Researcher: The target is a DUF721 domain-containing protein from Stagnimonas aquatica, possibly just one domain of it. Its sequence is: MTFVSAERLDAHLHRSAVLQRGLLARAARLAELDRAFRQWLSPLGPWARHVRLANLEGERVALLVTSAAALTPLRYRQSELLDWFSARTGSSCTRLNITVRSSATTGRLGV

The starting nanobody, numbered sequentially rather than by an antibody scheme, is: EVQLVESGGGLVQAGGSLRLSCVASGISVSSSSLAWYRQPPGNERDWVATINDDKTYYADSVKGRFTVSRDNAKNTLYLQMNSLEPEDTATYYCWDFASRIWGQGTLVTVSS

In silico complex, binder last:
Amino acid sequence: MTFVSAERLDAHLHRSAVLQRGLLARAARLAELDRAFRQWLSPLGPWARHVRLANLEGERVALLVTSAAALTPLRYRQSELLDWFSARTGSSCTRLNITVRSSATTGRLGV
Amino acid sequence: EVQLVESGGGLVQAGGSLRLSCVASGISVSSSSLAWYRQPPGNERDWVATINDDKTYYADSVKGRFTVSRDNAKNTLYLQMNSLEPEDTATYYCWDFASRIWGQGTLVTVSS
């Protein structure tokens, strides 16, 4: 049986805890941004309730919609949406990806 | 350690002008993405303006009246506020996107 030294084990636990806190912090920031985005979007029409921020990575904004009714309004406003995210993230957001998922079956389609 | 210190707030009459300063340490203002936010009394913090590289963004409510700029020699971000309205009354905060650090704020009061 090979034992990791107390110092090495402590280092592994610290690195894992730092990584977990980083992932949770990123998820919390994304959720906060999604809430602000949905509040900003909400008065534009009833289609807005079907829109979620799925991810932000580099220059790319990824939206998830649960109804195709949101597609045309979102595409019409693409430039405004990218500016909104750029202004609130401090990043240069230049690409908008929209994925449509049925709310009833979204969790099972990727298997 | 990143620190942001706002100053330049005060009491001003409607129609007046005011320049806010945000002095930074621990980051370089010239290469940072920075923003101004404001919190009106009894309300949530609202976005005002962002500067990233050479691009600037403004909330619709301040567009044409407020200008964000940098002074690299003083490592300072500025907010020039013109044609001030009572609705501009708030505590103004500087924000660094990378470090996620707020300044402590500077109060602007615009009277009729």

Where does it sit?

Modeller: On a mostly helical site. Binder W47, Y57 and F97 cover parts of the target's D83 to G90 stretch, whose backbone hydrogen-bonds with binder S33, T50 and N52. All structures and binding outcomes here are computed, not measured.

Researcher: Tell me if Y57F with R100S compromises binding.

Modeller: It doesn't; predicted binding strengthens. Binder R100 lay beside the target's equally positive R29, so serine plausibly relieves repulsion while touching target A28 and R29. Binder F57 keeps target A87 and trades D83 and S86 for G90. The pose also shifts, and neither mutation can take sole credit. Both carry forward into the reference, our best design so far.

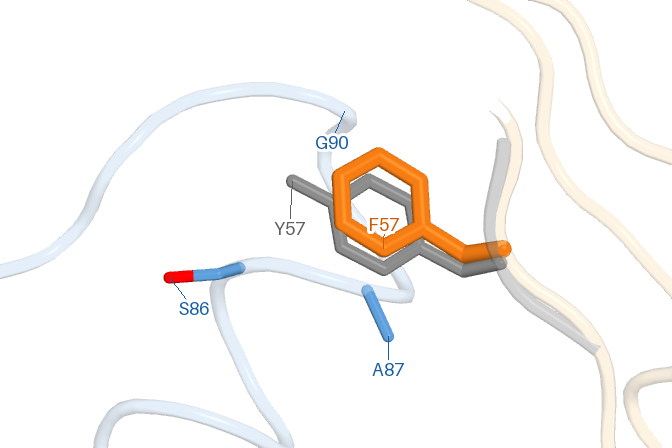
Y57F near target S86, A87 and G90, with the old binder laid onto the new pose, the old side chain gray, the new orange and the target's residues blue. The close-ups each come from a single predicted structure, whose polar contacts are dashed; the description keeps to bonds found in a majority of the models.

Researcher: Is the F57E, F97I mutant a poorer binder than the reference?

Modeller: Yes, far poorer in prediction, with no reliable pose. Binder F57 rested on target A87 and G90, and binder F97 on target R29, L33 and T89. Losing both rings may remove too much packing.

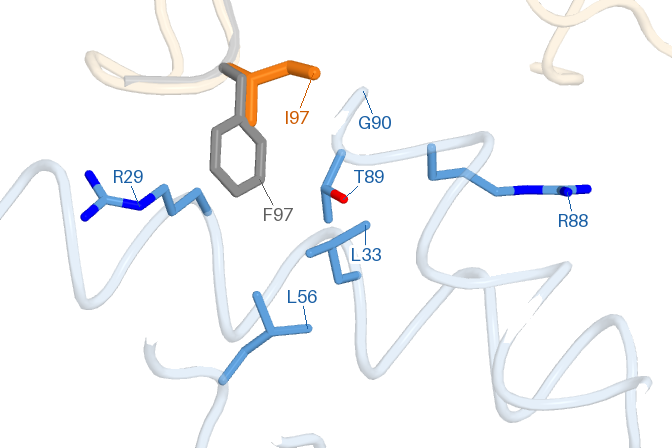
F97I overlaid on the reference pose, near target R29, L33 and T89.

Researcher: Is the T50R, F97H mutant worse at binding?

Modeller: Yes, it is predicted to be far worse and cannot be placed confidently. Arginine may not fit where binder T50 bonded to the target's A87 backbone, and the more polar histidine may pack less well at binder position 97.

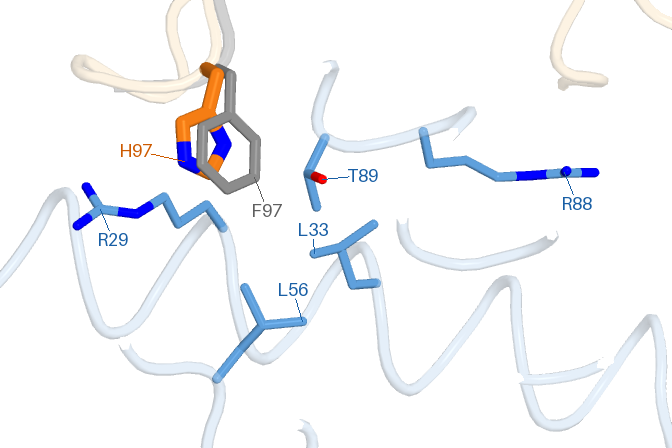
F97H overlaid on the reference pose, near target R29, L33 and T89.

Researcher: Tell me if F97L with S100D compromises binding.

Modeller: Yes, predicted binding suffers badly. Leucine keeps target T89 but loses R29 and L33, while aspartate touches target A25 and A28 without pairing with R29. Binder T50 gains contacts with target R88, apparently too little to compensate.

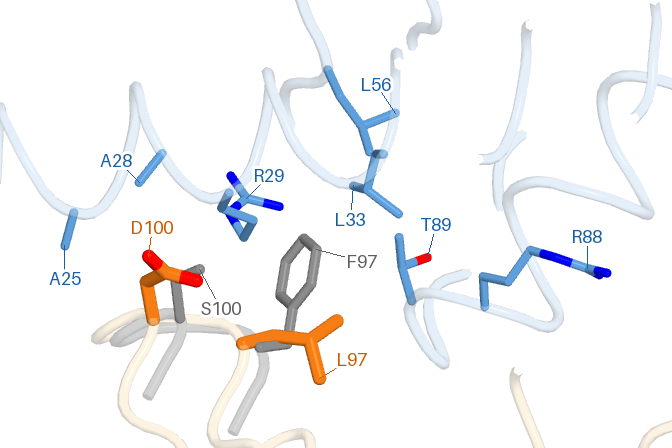
F97L and S100D with target A25, A28, R29, L33 and T89.

Researcher: Is the T50P, S100A mutant a poorer binder?

Modeller: Yes, it is modelled as much poorer. Proline still touches target A87 but has no hydroxyl to bond with its backbone, a likely cost. Alanine trades target R29 for A25. Binder F57 and W95 also lose target G90 and R29, respectively.

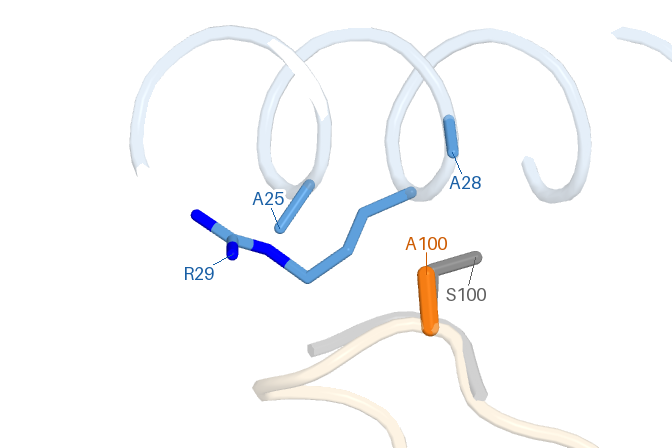
S100A beside target A25, A28 and R29.

Researcher: Is the F57Y, F97T mutant worse at binding?

Modeller: Yes, the prediction is worse. Tyrosine keeps target A87 and G90. Threonine replaces the ring's packing with a bond from its own backbone to target R29, while binder A98 loses such a bond. That suggests packing is given up for little return.

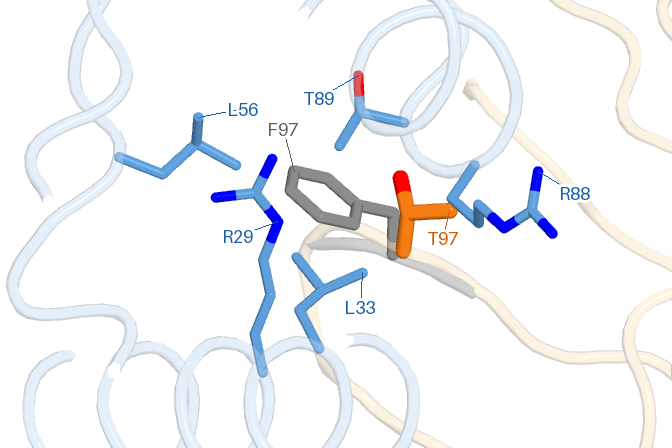
F97T among target R29, L33, R88 and T89.

Researcher: Tell me if F97M with A98Y compromises binding.

Modeller: Yes, computed binding weakens. Methionine retains target R29 and T89 but misses L33, which may contribute. Binder Y98 keeps its backbone bond to target R29, and its ring adds no contact.

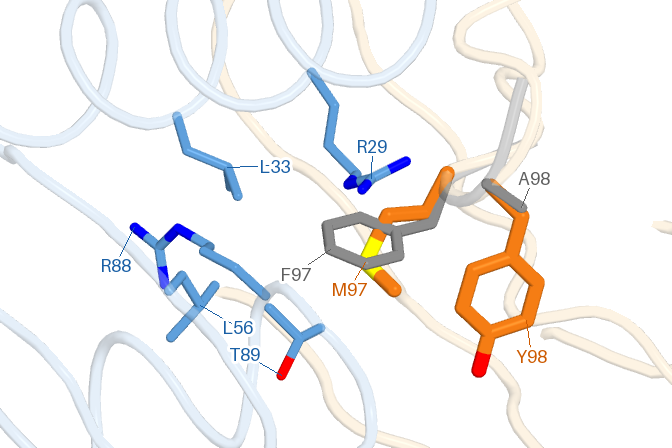
F97M and A98Y near target R29, L33 and T89.

Researcher: Is the A98R, S99N mutant a poorer binder?

Modeller: No, it is predicted to be about equivalent, so the reference stays. Binder residue 98 still bonds to target R29 through its backbone, and binder residue 99 still only grazes target A25. Neither side chain does much at the interface, which may explain the tolerance.

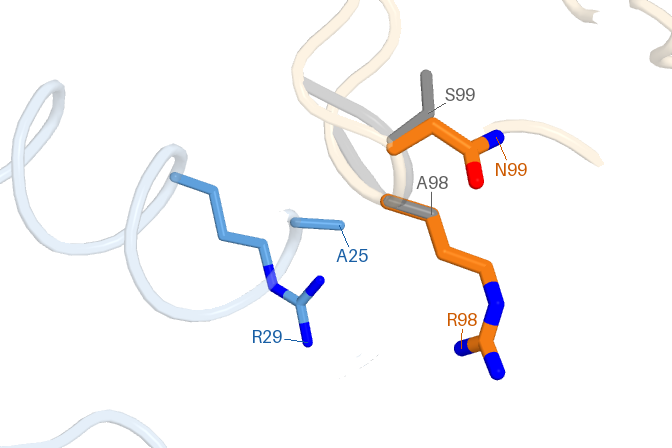
A98R and S99N beside target A25 and R29.

Researcher: Is the S99A, S100Y mutant worse at binding?

Modeller: Yes, far worse as modelled, with no dependable pose. Binder S99 only brushed target A25, but binder S100 sat against target A28 and R29, where tyrosine may be too bulky.

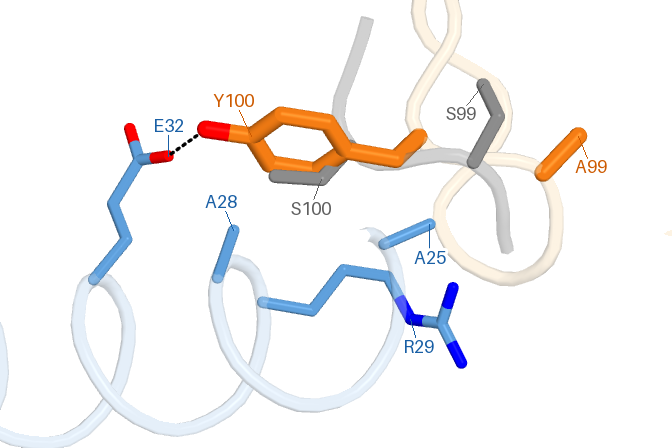
S100Y and S99A with target A25, A28, R29 and E32.

Researcher: Tell me if T50V, W95E and S99W together compromise binding.

Modeller: Yes, predicted binding falls sharply and the placement is uncertain. Valine lacks the hydroxyl for bonding to target A87. Binder W95 lay against target R29 and E32, so glutamate removes a broad ring and may repel that E32. Added bulk near target A25 could also matter.

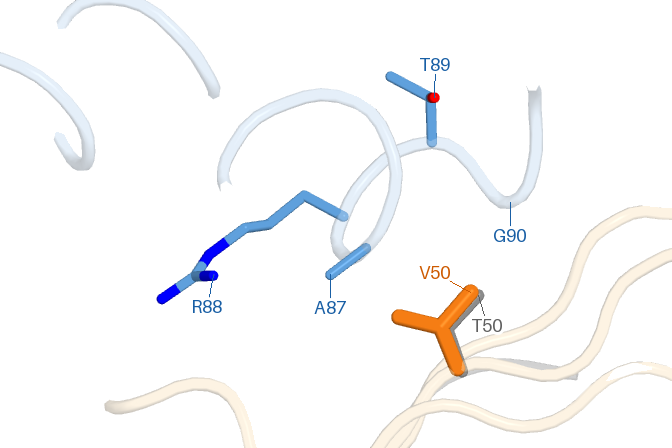
T50V overlaid on the reference pose, beside target A87, R88, T89 and G90.

Researcher: Is the F57Y, S99A mutant a poorer binder?

Modeller: Yes, it is expected to be much poorer. Yet tyrosine still meets target A87 and G90, and alanine still grazes target A25. The contacts don't explain this result.

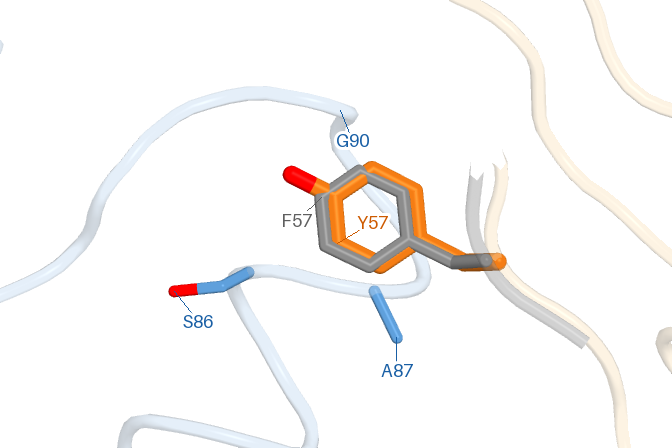
F57Y beside target S86, A87 and G90.

Researcher: Is the F57N, F97Y, S100F mutant worse at binding?

Modeller: Yes, far worse in prediction, with no reliable placement. Asparagine removes the ring that lay on target A87 and G90, tyrosine adds a hydroxyl to the ring that met target R29, L33 and T89, and phenylalanine may crowd target A28 and R29.

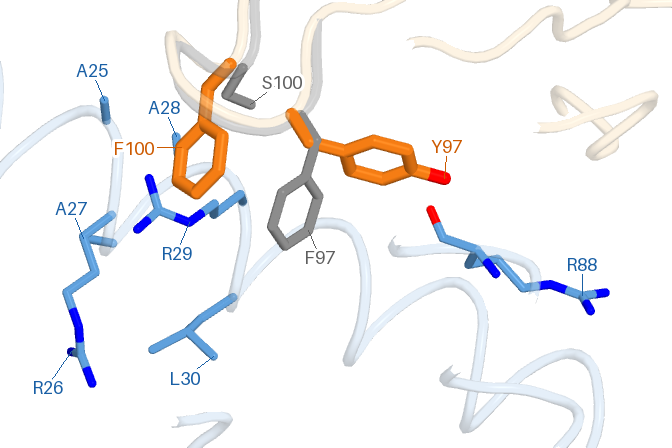
F97Y and S100F overlaid on the reference pose, near target A25, A28, R29 and R88.

Researcher: Tell me if F97Q, A98V and S99P together compromise binding.

Modeller: Yes, binding is predicted to weaken. Glutamine exchanges the ring's packing for hydrogen bonds to target R29 and the R88 backbone. Meanwhile binder V98 loses the backbone bond to target R29, and binder S100 leaves target A28. Valine and proline may constrain the loop unfavorably.

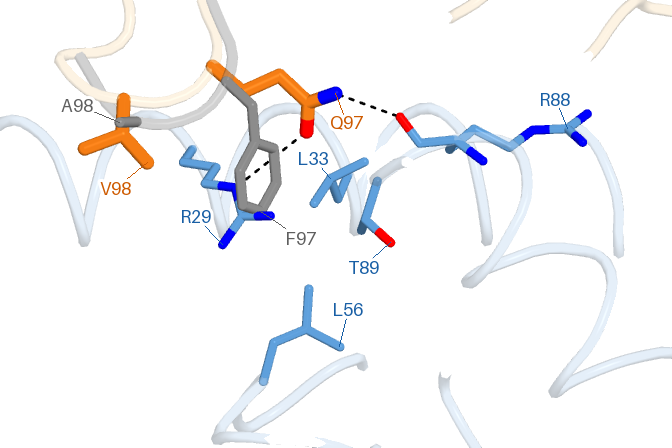
F97Q and A98V near target R29, L33, R88 and T89.

Researcher: Is the S33N, F97Q, A98G mutant a poorer binder?

Modeller: No, it is predicted to be a better binder, and all three mutations join the reference. Binder Q97 again bonds to target R29 and the R88 backbone, and here also lies against R29. Binder N33 keeps serine's bond to the target's T89 backbone, and binder T50 adds one to target R88. Glycine loses the backbone bond to target R29, but its flexibility may help glutamine settle. No single mutation's contribution is isolated.

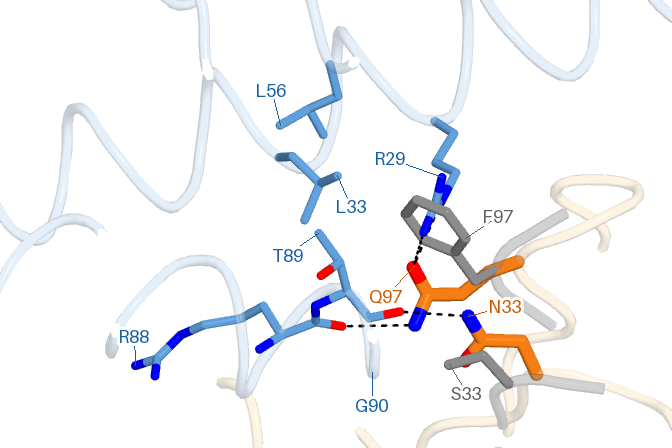
F97Q and S33N with target R29, R88, T89 and G90.

Researcher: Is the T50S, Q97Y mutant worse at binding than this new reference?

Modeller: Yes, far worse in prediction. Serine only skims target A87 and R88, losing both of threonine's bonds despite keeping a hydroxyl. Tyrosine covers target R29, L33 and T89 but forfeits glutamine's bonds. The packing apparently cannot replace that polar network.

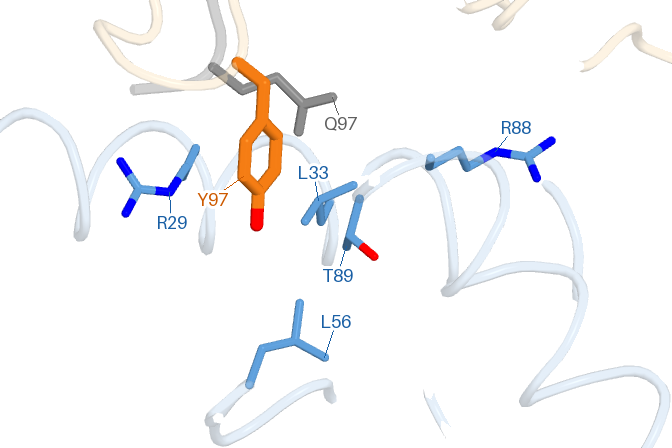
Q97Y among target R29, L33, R88 and T89.

Researcher: Tell me if Q97E with S99N compromises binding.

Modeller: Yes, computed binding is far worse, with no trustworthy pose. Glutamate might attract target R29, but cannot donate a hydrogen bond to the target's R88 backbone as glutamine can. That seems the likelier cause, since S99N, near target A25, was tolerated alongside A98R.

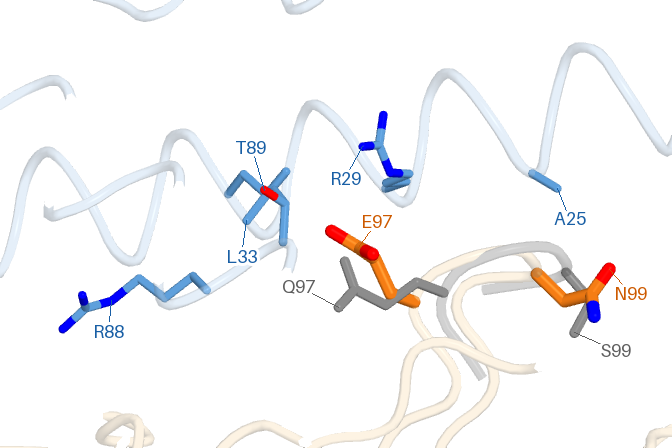
Q97E and S99N near target A25, R29 and R88.

Researcher: Is the F57W, S100D mutant a poorer binder?

Modeller: Yes, it is modelled as much poorer, and no convincing pose emerges. Tryptophan may be too large for phenylalanine's place on target A87 and G90, while aspartate puts a charge where serine touched the target's nonpolar A25.

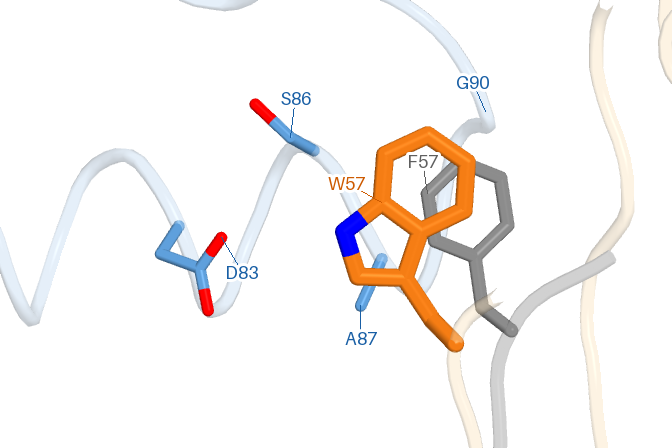
F57W beside target D83, S86, A87 and G90.

Researcher: Which design is best overall?

Modeller: The one carrying S33N, Y57F, F97Q, A98G and R100S. It is predicted to bind far better than the start, with a confident interface. Its sequence is: EVQLVESGGGLVQAGGSLRLSCVASGISVSSSNLAWYRQPPGNERDWVATINDDKTFYADSVKGRFTVSRDNAKNTLYLQMNSLEPEDTATYYCWDQGSSIWGQGTLVTVSS

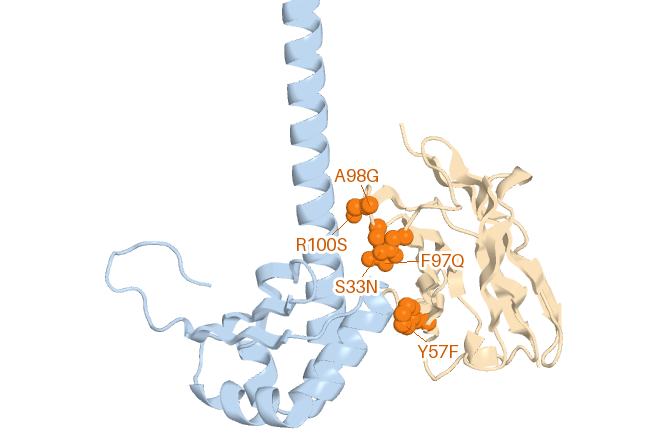
The final complex, with the target pale blue, the binder pale orange and the side chains that differ from the start as orange spheres.

Researcher: What does this target want from a binder?

Modeller: The predictions favor neutral polar side chains that bond to the target's backbone from A87 to G90: binder N33, T50, N52 and Q97. That glutamine also reaches target R29, and fares best accompanied by binder N33 and G98. Aromatic packing comes from binder W47 and F57 around target A87, and binder W95 and W102 around target E32. The binder's framework adds salt bridges, from E44 to target R35 and from R45 to target E32, plus a hydrogen bond from D46 to target Q39.

The predictions also favor a small serine at binder position 100, and disfavor charge or bulk there, replacing binder T50, F57 or W95, and turning Q97 into glutamate or tyrosine. Because every mutant combines mutations, these preferences remain inferences.